# Swapping side chains in a minibinder for ZapA

The target is cell division protein ZapA, from the FCB group: MAPDTFTSVQIYNQTYRLGSDQANSQSIKQAAAYLDKKIREAASVTGHRPLLDLAVLAAMEIAEEVLKERRKKETLLSEADRRISNFTRRLEDQAGDLPAGSDPPAPPTSRF

The starting minibinder: SDPAKLILIALVILIILLITGKIDDDDFLEALEEFEEALEEADDDDDLADAADTMLQKIRKYSDVTINGNGEIEVRIKADDDDD

Modelled complex:
């Protein structure tokens, strides 16, 4: 009938219900827990930021780790490293901005 | 209604697929490149909504995603041999 097991996990204060066939259920739970850990580590380094920004940083770090172990470091690692550098620079730019409500924004004139 | 939340969902699924080995490394890198490009090009909510739709469509080959009435995101990871 229903083929799968659904498990509730939390990834940085968001609840996900993850389901798969029984063979994969445990590995999916472990992957979710690992992602949550990496997001919390990114938050501790960069301070409180929007969850998407933290998730992007964590995702890039996880990608580098996984691809390094699987690919043996040549082409794929070089590609991931460039992308991590680009995302990190963008996150630092966003980190320099004040939170909402700090300054009155200039009136937007680009309407379409 | 919240493009940034949808993008987050797609990213979470993509990382879970990578860690569990359900997505090939080259396909993951391609998806990640498109994700990075979509975020860099997105300057307003319309751009983010387009990026979210595209990413969710790519993820649907690997998973089914729904949001229930409690706001919980339900993700079903598909088996590798389920090909159209």
């Amino acid at each position: 009938m229903a083929p799968d097991t659904f498990t509730s996990v939390q990834i940085y204060n968001q609840t996900y219900r993850l389901g798969s066939d029984q063979a994969n259920s445990q590995s999916i739970k472990q992957a979710a827990a690992y992602l949550d850990k990496k997001i919390r580590e990114a938050a501790s380094v960069t301070g409180h930021r929007p969850l998407l920004d933290l998730a992007v940083l964590a995702a890039m770090e996880i990608a580098e780790e996984v691809l390094k172990e699987r690919r043996k470091k040549e082409t794929l690692l070089s590609e991931a490293d460039r992308r991590i550098s680009n995302f990190t620079r963008r996150l630092e730019d966003q980190a320099g901005d004040l939170p909402a409500g700090s300054d009155p924004p200039a009136p937007p004139t680009s309407r379409f | 209604s919240d493009p940034a939340k949808l993008i987050l969902i797609a990213l979470v699924i993509l990382i879970i697929l990578l860690i569990t080995g359900k997505i090939d490394d080259d396909d993951f890198l391609e998806a990640l490149e498109e994700f990075e490009e979509a975020l860099e090009e997105a300057d307003d909510d319309d751009d983010l909504a387009d990026a979210a739709d595209t990413m969710l469509q790519k993820i649907r080959k690997y998973s089914d995603v729904t949001i229930n009435g409690n706001g919980e995101i339900e993700v079903r990871i598909k088996a590798d041999d389920d090909d159209d």

Every structure and binding effect described here is inferred by computation, not measured.

## The second helix and the strand

Is p.Phe28Glu/p.Leu39Ala worth making in the binder?

Result: Probably not; binding is predicted to fall. Binder Phe28 rests against target Ala63, which glutamate only grazes, and binder Ile73 loses its backbone hydrogen bond to target Arg17. A charge plausibly suits this nonpolar patch poorly, though shortening binder Leu39 may contribute.

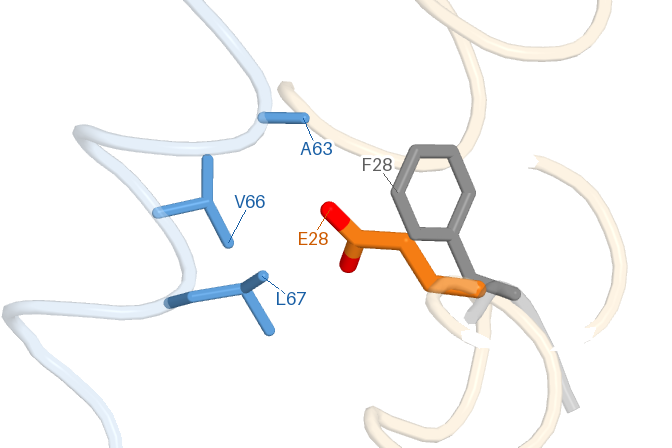
The p.Phe28Glu swap near target Ala63, Val66 and Leu67, with the old side chain gray, the new one orange and target residues blue. Only one of the repeated predictions is pictured each time, with dashes for its possible hydrogen bonds; some don't hold up in repeat predictions, and the text doesn't count them.

Might p.Thr20Ile/p.Arg76Trp be expected to bind more poorly?

Result: No; it should bind better, and it becomes the parent sequence. On the binder's strand, Arg76 gives up a salt bridge to target Asp4, while tryptophan spreads across target Asp4, Phe6, Gly19, Ser20 and Asp21. Binder position 20 loses its packing against target Ile28, so the broad ring is the likelier source of the gain.

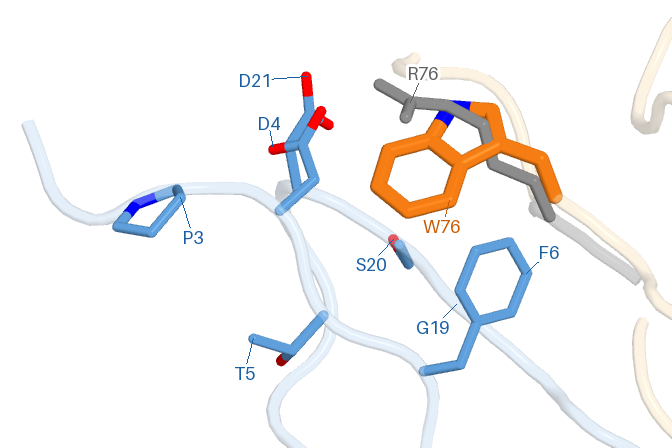
The p.Arg76Trp swap near target Asp4, Phe6 and Gly19 to Asp21.

On a budget that covers only improved binders, does p.Leu6Ala/p.Ile19Val qualify?

Result: It doesn't; predicted binding is flat. Binder position 6 has no lasting target contact either way. At position 19, in the binder's first helix, valine reaches target Ala31 and Tyr34 just as isoleucine does.

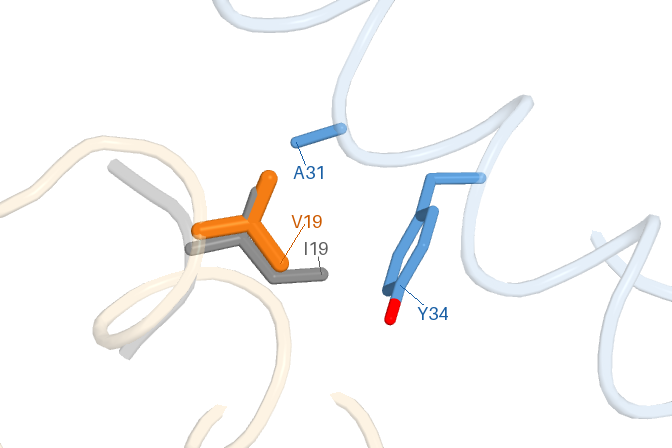
The p.Ile19Val swap beside target Ala31 and Tyr34.

Is there a case for p.Leu8Met/p.Ile77Asn?

Result: Probably not; a large drop in binding is predicted. Binder Met8 keeps target Leu51 but exchanges Leu52 for Ala55. Binder Asn77 loses the backbone hydrogen bond to target Gly19, and binder Ile73 and Val75 lose theirs to target Arg17. Asparagine favors strands less than isoleucine does, which may loosen the pairing, though either swap could be responsible.

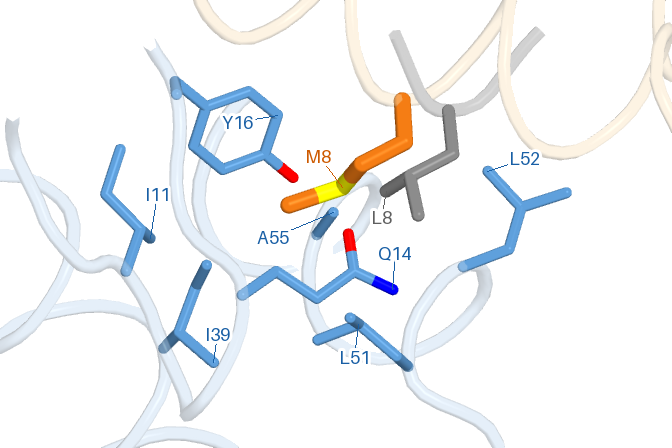
The p.Leu8Met swap near target Leu51, Leu52 and Ala55.

Should we expect weaker binding from p.Phe28Tyr/p.Asn68Asp?

Result: No; binding should be similar. Binder Tyr28 preserves the ring's contact with target Ile62 and Ala63, adding a hydrogen bond to the backbone of target Ala59 without evident benefit. Binder position 68 loses only a glancing contact with target Arg17.

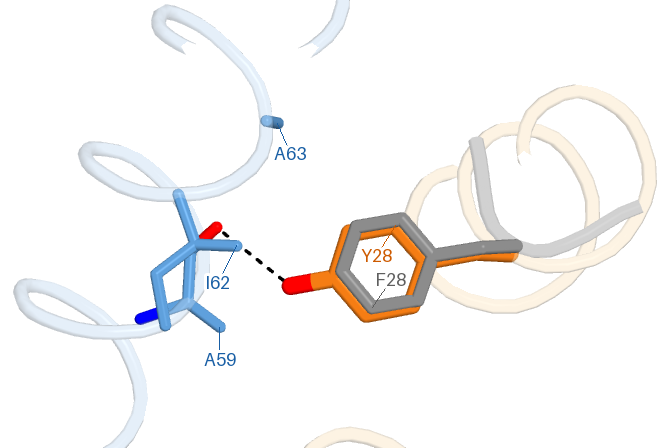
The p.Phe28Tyr swap beside target Ala59, Ile62 and Ala63.

If only improvements make the cut, does p.Ile7Met/p.Val75Ala?

Result: It does; predicted binding rises, and this candidate becomes the parent sequence. Binder Met7 still lies against target Leu52. Binder Ala75 keeps the backbone bonds to target Arg17 and Gly19 but releases target Leu18, which binder Ile16 now contacts. The smaller side chain may let the helix settle closer, but neither swap is tested alone.

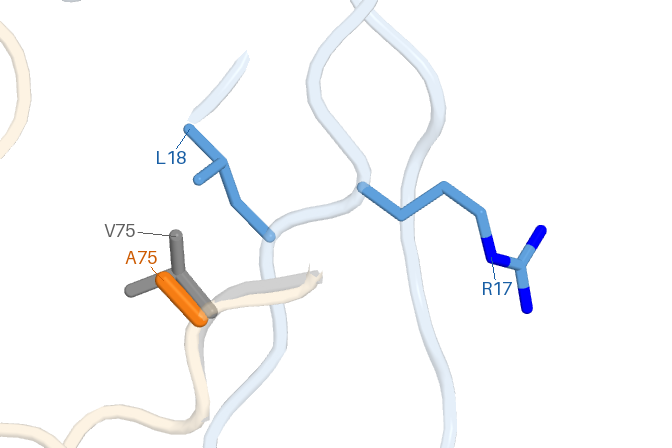
The p.Val75Ala swap beside target Arg17 and Leu18.

## The first helix and its neighbors

Would p.Ile19Met/p.Asp25Ala be worthwhile?

Result: Not for binding; no change is expected. Binder Met19 keeps target Ala31 and Tyr34 and extends to Ile62, while binder Ala25 only brushes the target Val66 that aspartate leans on. The effects may cancel, or both may be small.

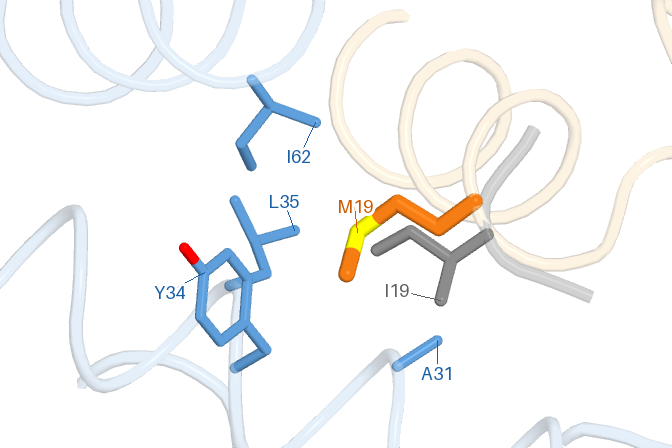
The p.Ile19Met swap near target Ala31, Tyr34 and Ile62.

Might p.Ile16Arg/p.Asn68Asp weaken the interaction?

Result: Yes, far poorer binding is expected. Binder Ile16 nestles against nonpolar target Leu18 and Ala31; arginine instead forms hydrogen bonds with target Asn24 and Ser27. The binder shifts, pulling its Val12 off target Tyr16 and Leu35. Since p.Asn68Asp also appears in an earlier neutral candidate, arginine is the likely cause.

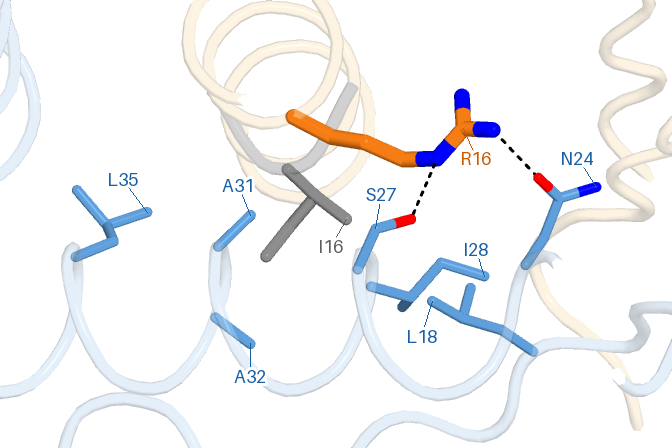
The p.Ile16Arg swap near target Leu18, Asn24, Ser27 and Ala31.

With funds only for better binders, does p.Trp76Arg/p.Ile77Thr qualify?

Result: It doesn't; predicted binding goes down. Binder Arg76 covers target Phe6 and Gly19 but leaves Asp4, Ser20 and Asp21, while binder Thr77 keeps the backbone bond to target Gly19. This supports the value of tryptophan's broad surface, although threonine may share the blame.

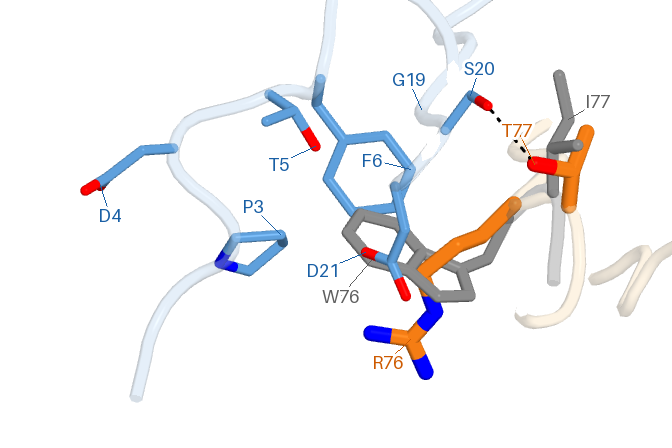
The p.Trp76Arg/p.Ile77Thr swaps near target Asp4, Phe6 and Gly19 to Asp21.

Is p.Ile20Leu/p.Asp26Tyr worth trying?

Result: Not for binding, which is expected to hold steady. Binder Leu20 meets target Ala23, Ser27, Ile28 and Ala31, where isoleucine makes only light contact. Binder Tyr26 lies against target Arg70 but forfeits aspartate's salt bridge, perhaps offsetting that packing.

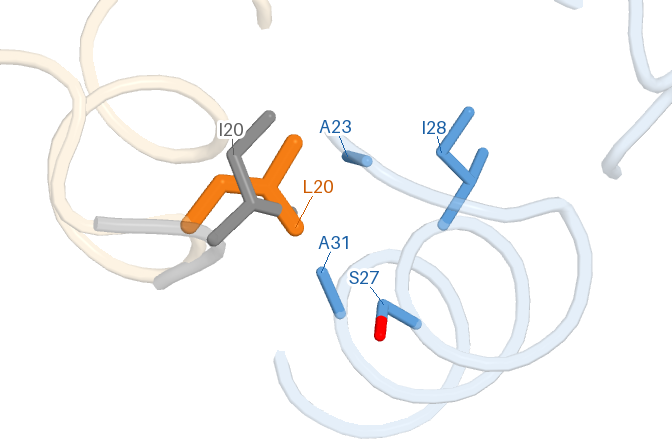
The p.Ile20Leu swap near target Ala23, Ser27, Ile28 and Ala31.

Could p.Leu11Val/p.Phe28Arg be expected to bind less well?

Result: Yes, much poorer binding is predicted. Binder Leu11 spans target Ala55 and Val56, but the shorter valine reaches only Ala55. Binder Arg28 abandons target Ala63, and the salt bridge from binder Asp26 to target Arg70 disappears. Both swaps remove nonpolar packing, so either could matter.

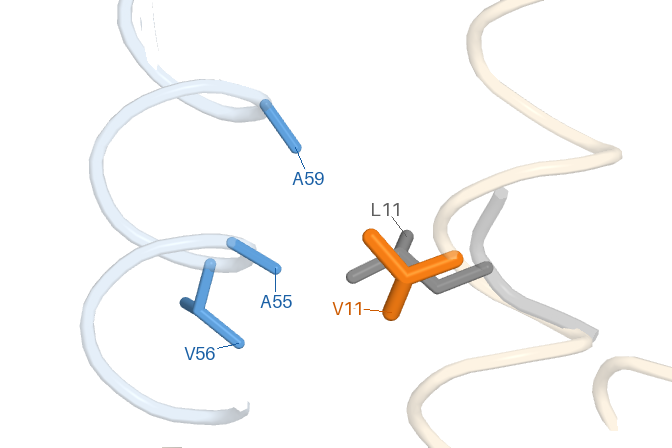
The p.Leu11Val swap near target Ala55, Val56 and Ala59.

Does p.Lys5Arg/p.Ile19Leu earn a place in a budget reserved for gains?

Result: It does; predicted binding goes up, making it the parent sequence. Binder position 5 has no lasting target contact, and binder Leu19 meets the same target Ala31 and Tyr34 as isoleucine. Nearby, binder Leu11 gains target Ala59 and binder Ile16 gains target Ala32. Leucine may seat the helix better, though the swapped residues' own contacts don't explain the gain.

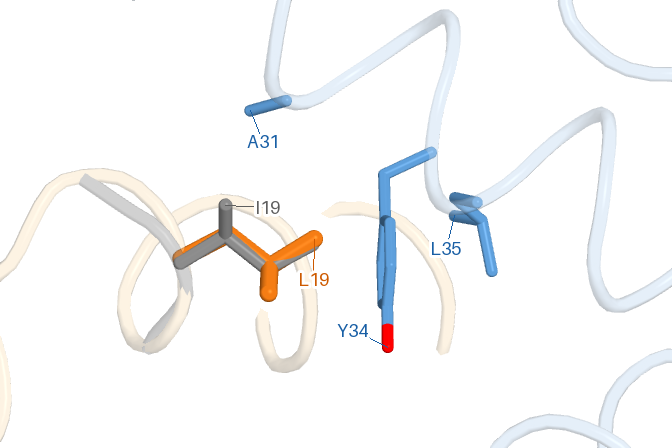
The p.Ile19Leu swap near target Ala31, Tyr34 and Leu35.

Would p.Leu8Val/p.Ile9Val repay the effort?

Result: Not in binding; no change is expected. Binder Val8 still meets target Leu51 and Leu52, and binder position 9 skims target Tyr16 either way. Smaller nonpolar side chains seem sufficient here.

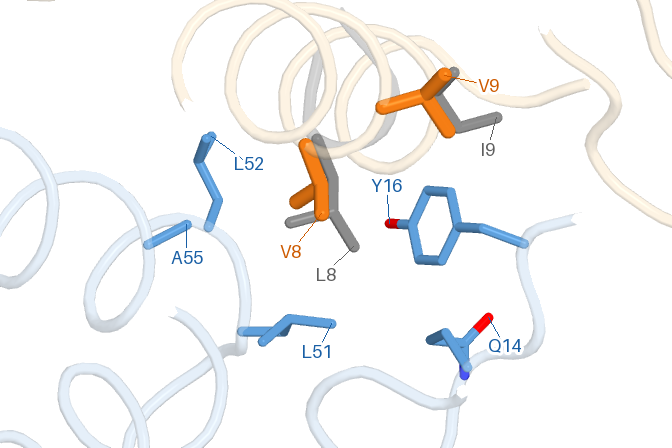
The p.Leu8Val/p.Ile9Val swaps near target Tyr16, Leu51 and Leu52.

Might p.Leu19Met/p.Asp25Tyr bind the target more poorly?

Result: Yes, poorer binding is expected. Binder Met19 adds target Ile62, and binder Tyr25 trades target Val66 for Ala63 and Leu67. However, binder Leu11 loses target Ala59, binder Val12 loses target Tyr16, and binder Ile16 loses target Ala32. The extra reach may unsettle the helix.

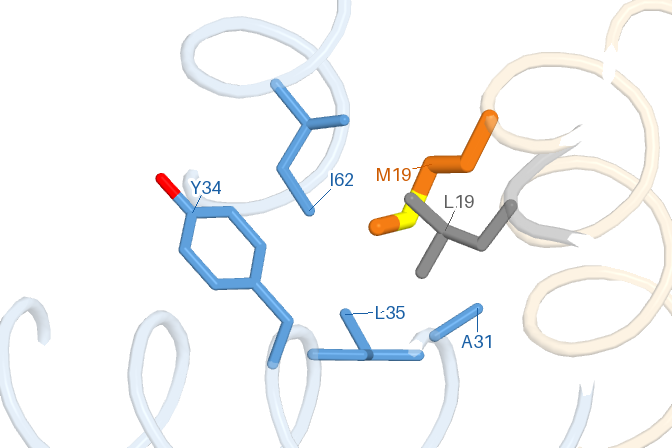
The p.Leu19Met swap near target Ala31, Tyr34 and Ile62.

## The middle of the first helix and the loops

When only stronger binders can be funded, does p.Ile15Trp/p.Ile73Met qualify?

Result: It doesn't; predicted binding falls sharply. Binder Ile15 sits against target Leu35 and Ala59, and tryptophan also presses on Ile39, Ala58 and Ile62. Binder Met73 keeps target Tyr16 but loses the backbone bond to target Arg17. Crowding in the helix, weaker strand pairing or both could explain the drop.

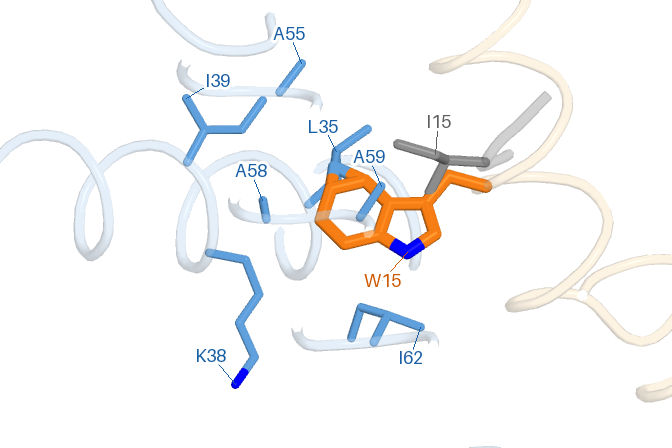
The p.Ile15Trp swap among target Leu35, Ile39, Ala58, Ala59 and Ile62.

Is p.Ile15Lys/p.Ala79Leu worth a try?

Result: Probably not; binding is predicted to fall steeply. Binder Lys15 leaves target Leu35 and Ala59 for Ala31 and Tyr34, and binder Leu11 loses target Val56. In a binder loop, Leu79 exchanges target Gln22 for Asp21. The cost of burying a charge is the likelier explanation.

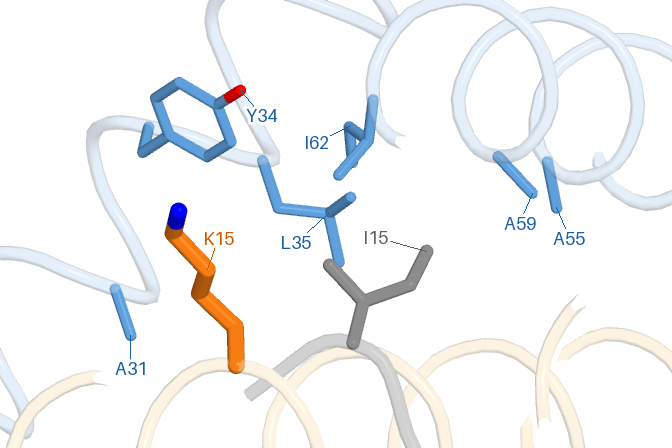
The p.Ile15Lys swap near target Ala31, Tyr34, Leu35 and Ala59.

Would p.Ile9Val/p.Ile15Val be expected to weaken binding?

Result: No; binding should be similar. Binder Val15 retains target Leu35 and Ala59, and binder position 9 still skims target Tyr16. Alongside tryptophan and lysine, this suggests that position 15 needs a compact nonpolar side chain.

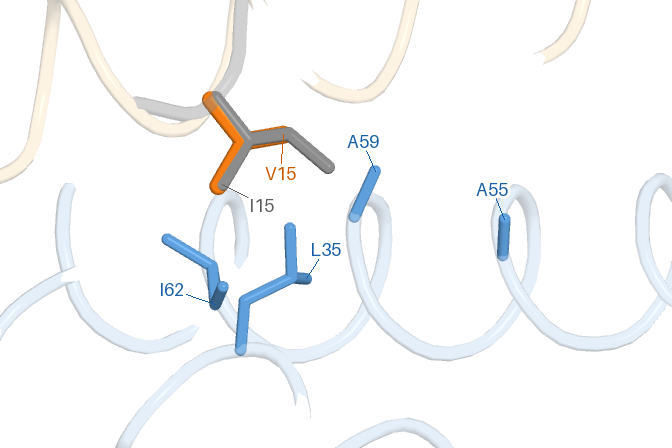
The p.Ile15Val swap beside target Leu35 and Ala59.

With room only for improvements, does p.Gly69Pro/p.Ala79Pro get in?

Result: It doesn't; predicted binding is flat. Binder position 69 has no lasting target contact, and binder Pro79 trades target Gln22 for a light touch on Asp21. Binder Trp76 loses target Ser20 and Asp21 but gains Met1. These loops appear to tolerate proline's rigidity.

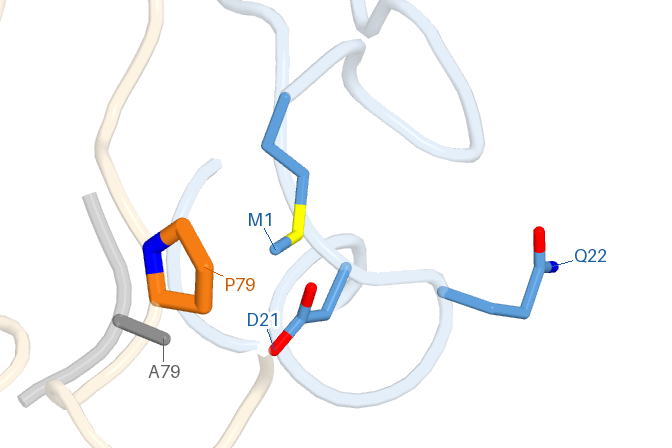
The p.Ala79Pro swap near target Met1, Asp21 and Gln22.

Is p.Leu19Met/p.Asp82Glu worth making?

Result: Probably not; binding is predicted to fall. Binder Met19 again reaches target Ile62, while binder Val12 and Ile16 again lose target Tyr16 and Ala32, respectively. Binder position 82 has no lasting target contact, so methionine is the likely cause. It seems comparable to isoleucine here but inferior to leucine.

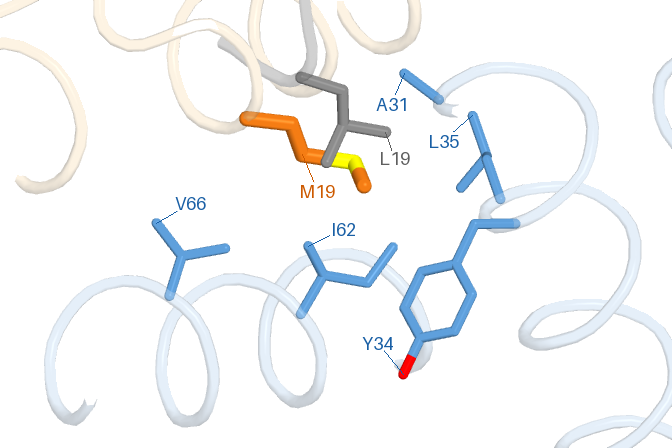
The p.Leu19Met swap near target Ala31, Tyr34, Leu35 and Ile62.

## The whole interface

The best design carries p.Lys5Arg/p.Ile7Met/p.Ile19Leu/p.Thr20Ile/p.Val75Ala/p.Arg76Trp. It is predicted to bind far better than the start, and its interface is modelled with confidence.

Its sequence: SDPARLMLIALVILIILLLIGKIDDDDFLEALEEFEEALEEADDDDDLADAADTMLQKIRKYSDVTINGNGEIEAWIKADDDDD

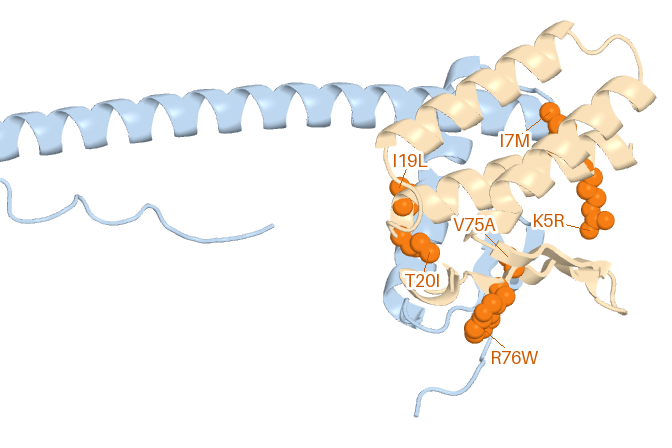
The final complex, with the target pale blue, the binder pale orange and side chains that differ from the start as orange spheres.

The predictions favor a nonpolar first helix of carefully matched size. Binder Met7 and Leu8 cover target Leu52, binder Leu11 spans target Ala55, Val56 and Ala59, and binder Val12 meets target Tyr16 and Leu35. Binder position 15 suits isoleucine or valine, position 16 suits isoleucine, and position 19 does best with leucine. In the second helix, they favor an aromatic ring at binder position 28, against target Ala63.

Along the strand, they favor intact backbone pairing of binder Ile73, Ala75 and Ile77 with target Arg17 and Gly19, with binder Trp76 covering the target's surface around Phe6 and Gly19. They count against charges at binder positions 15, 16 and 28, great bulk at 15, methionine in place of Leu19, and probably polar side chains at 77. Because the swaps come in pairs, these preferences remain inferences.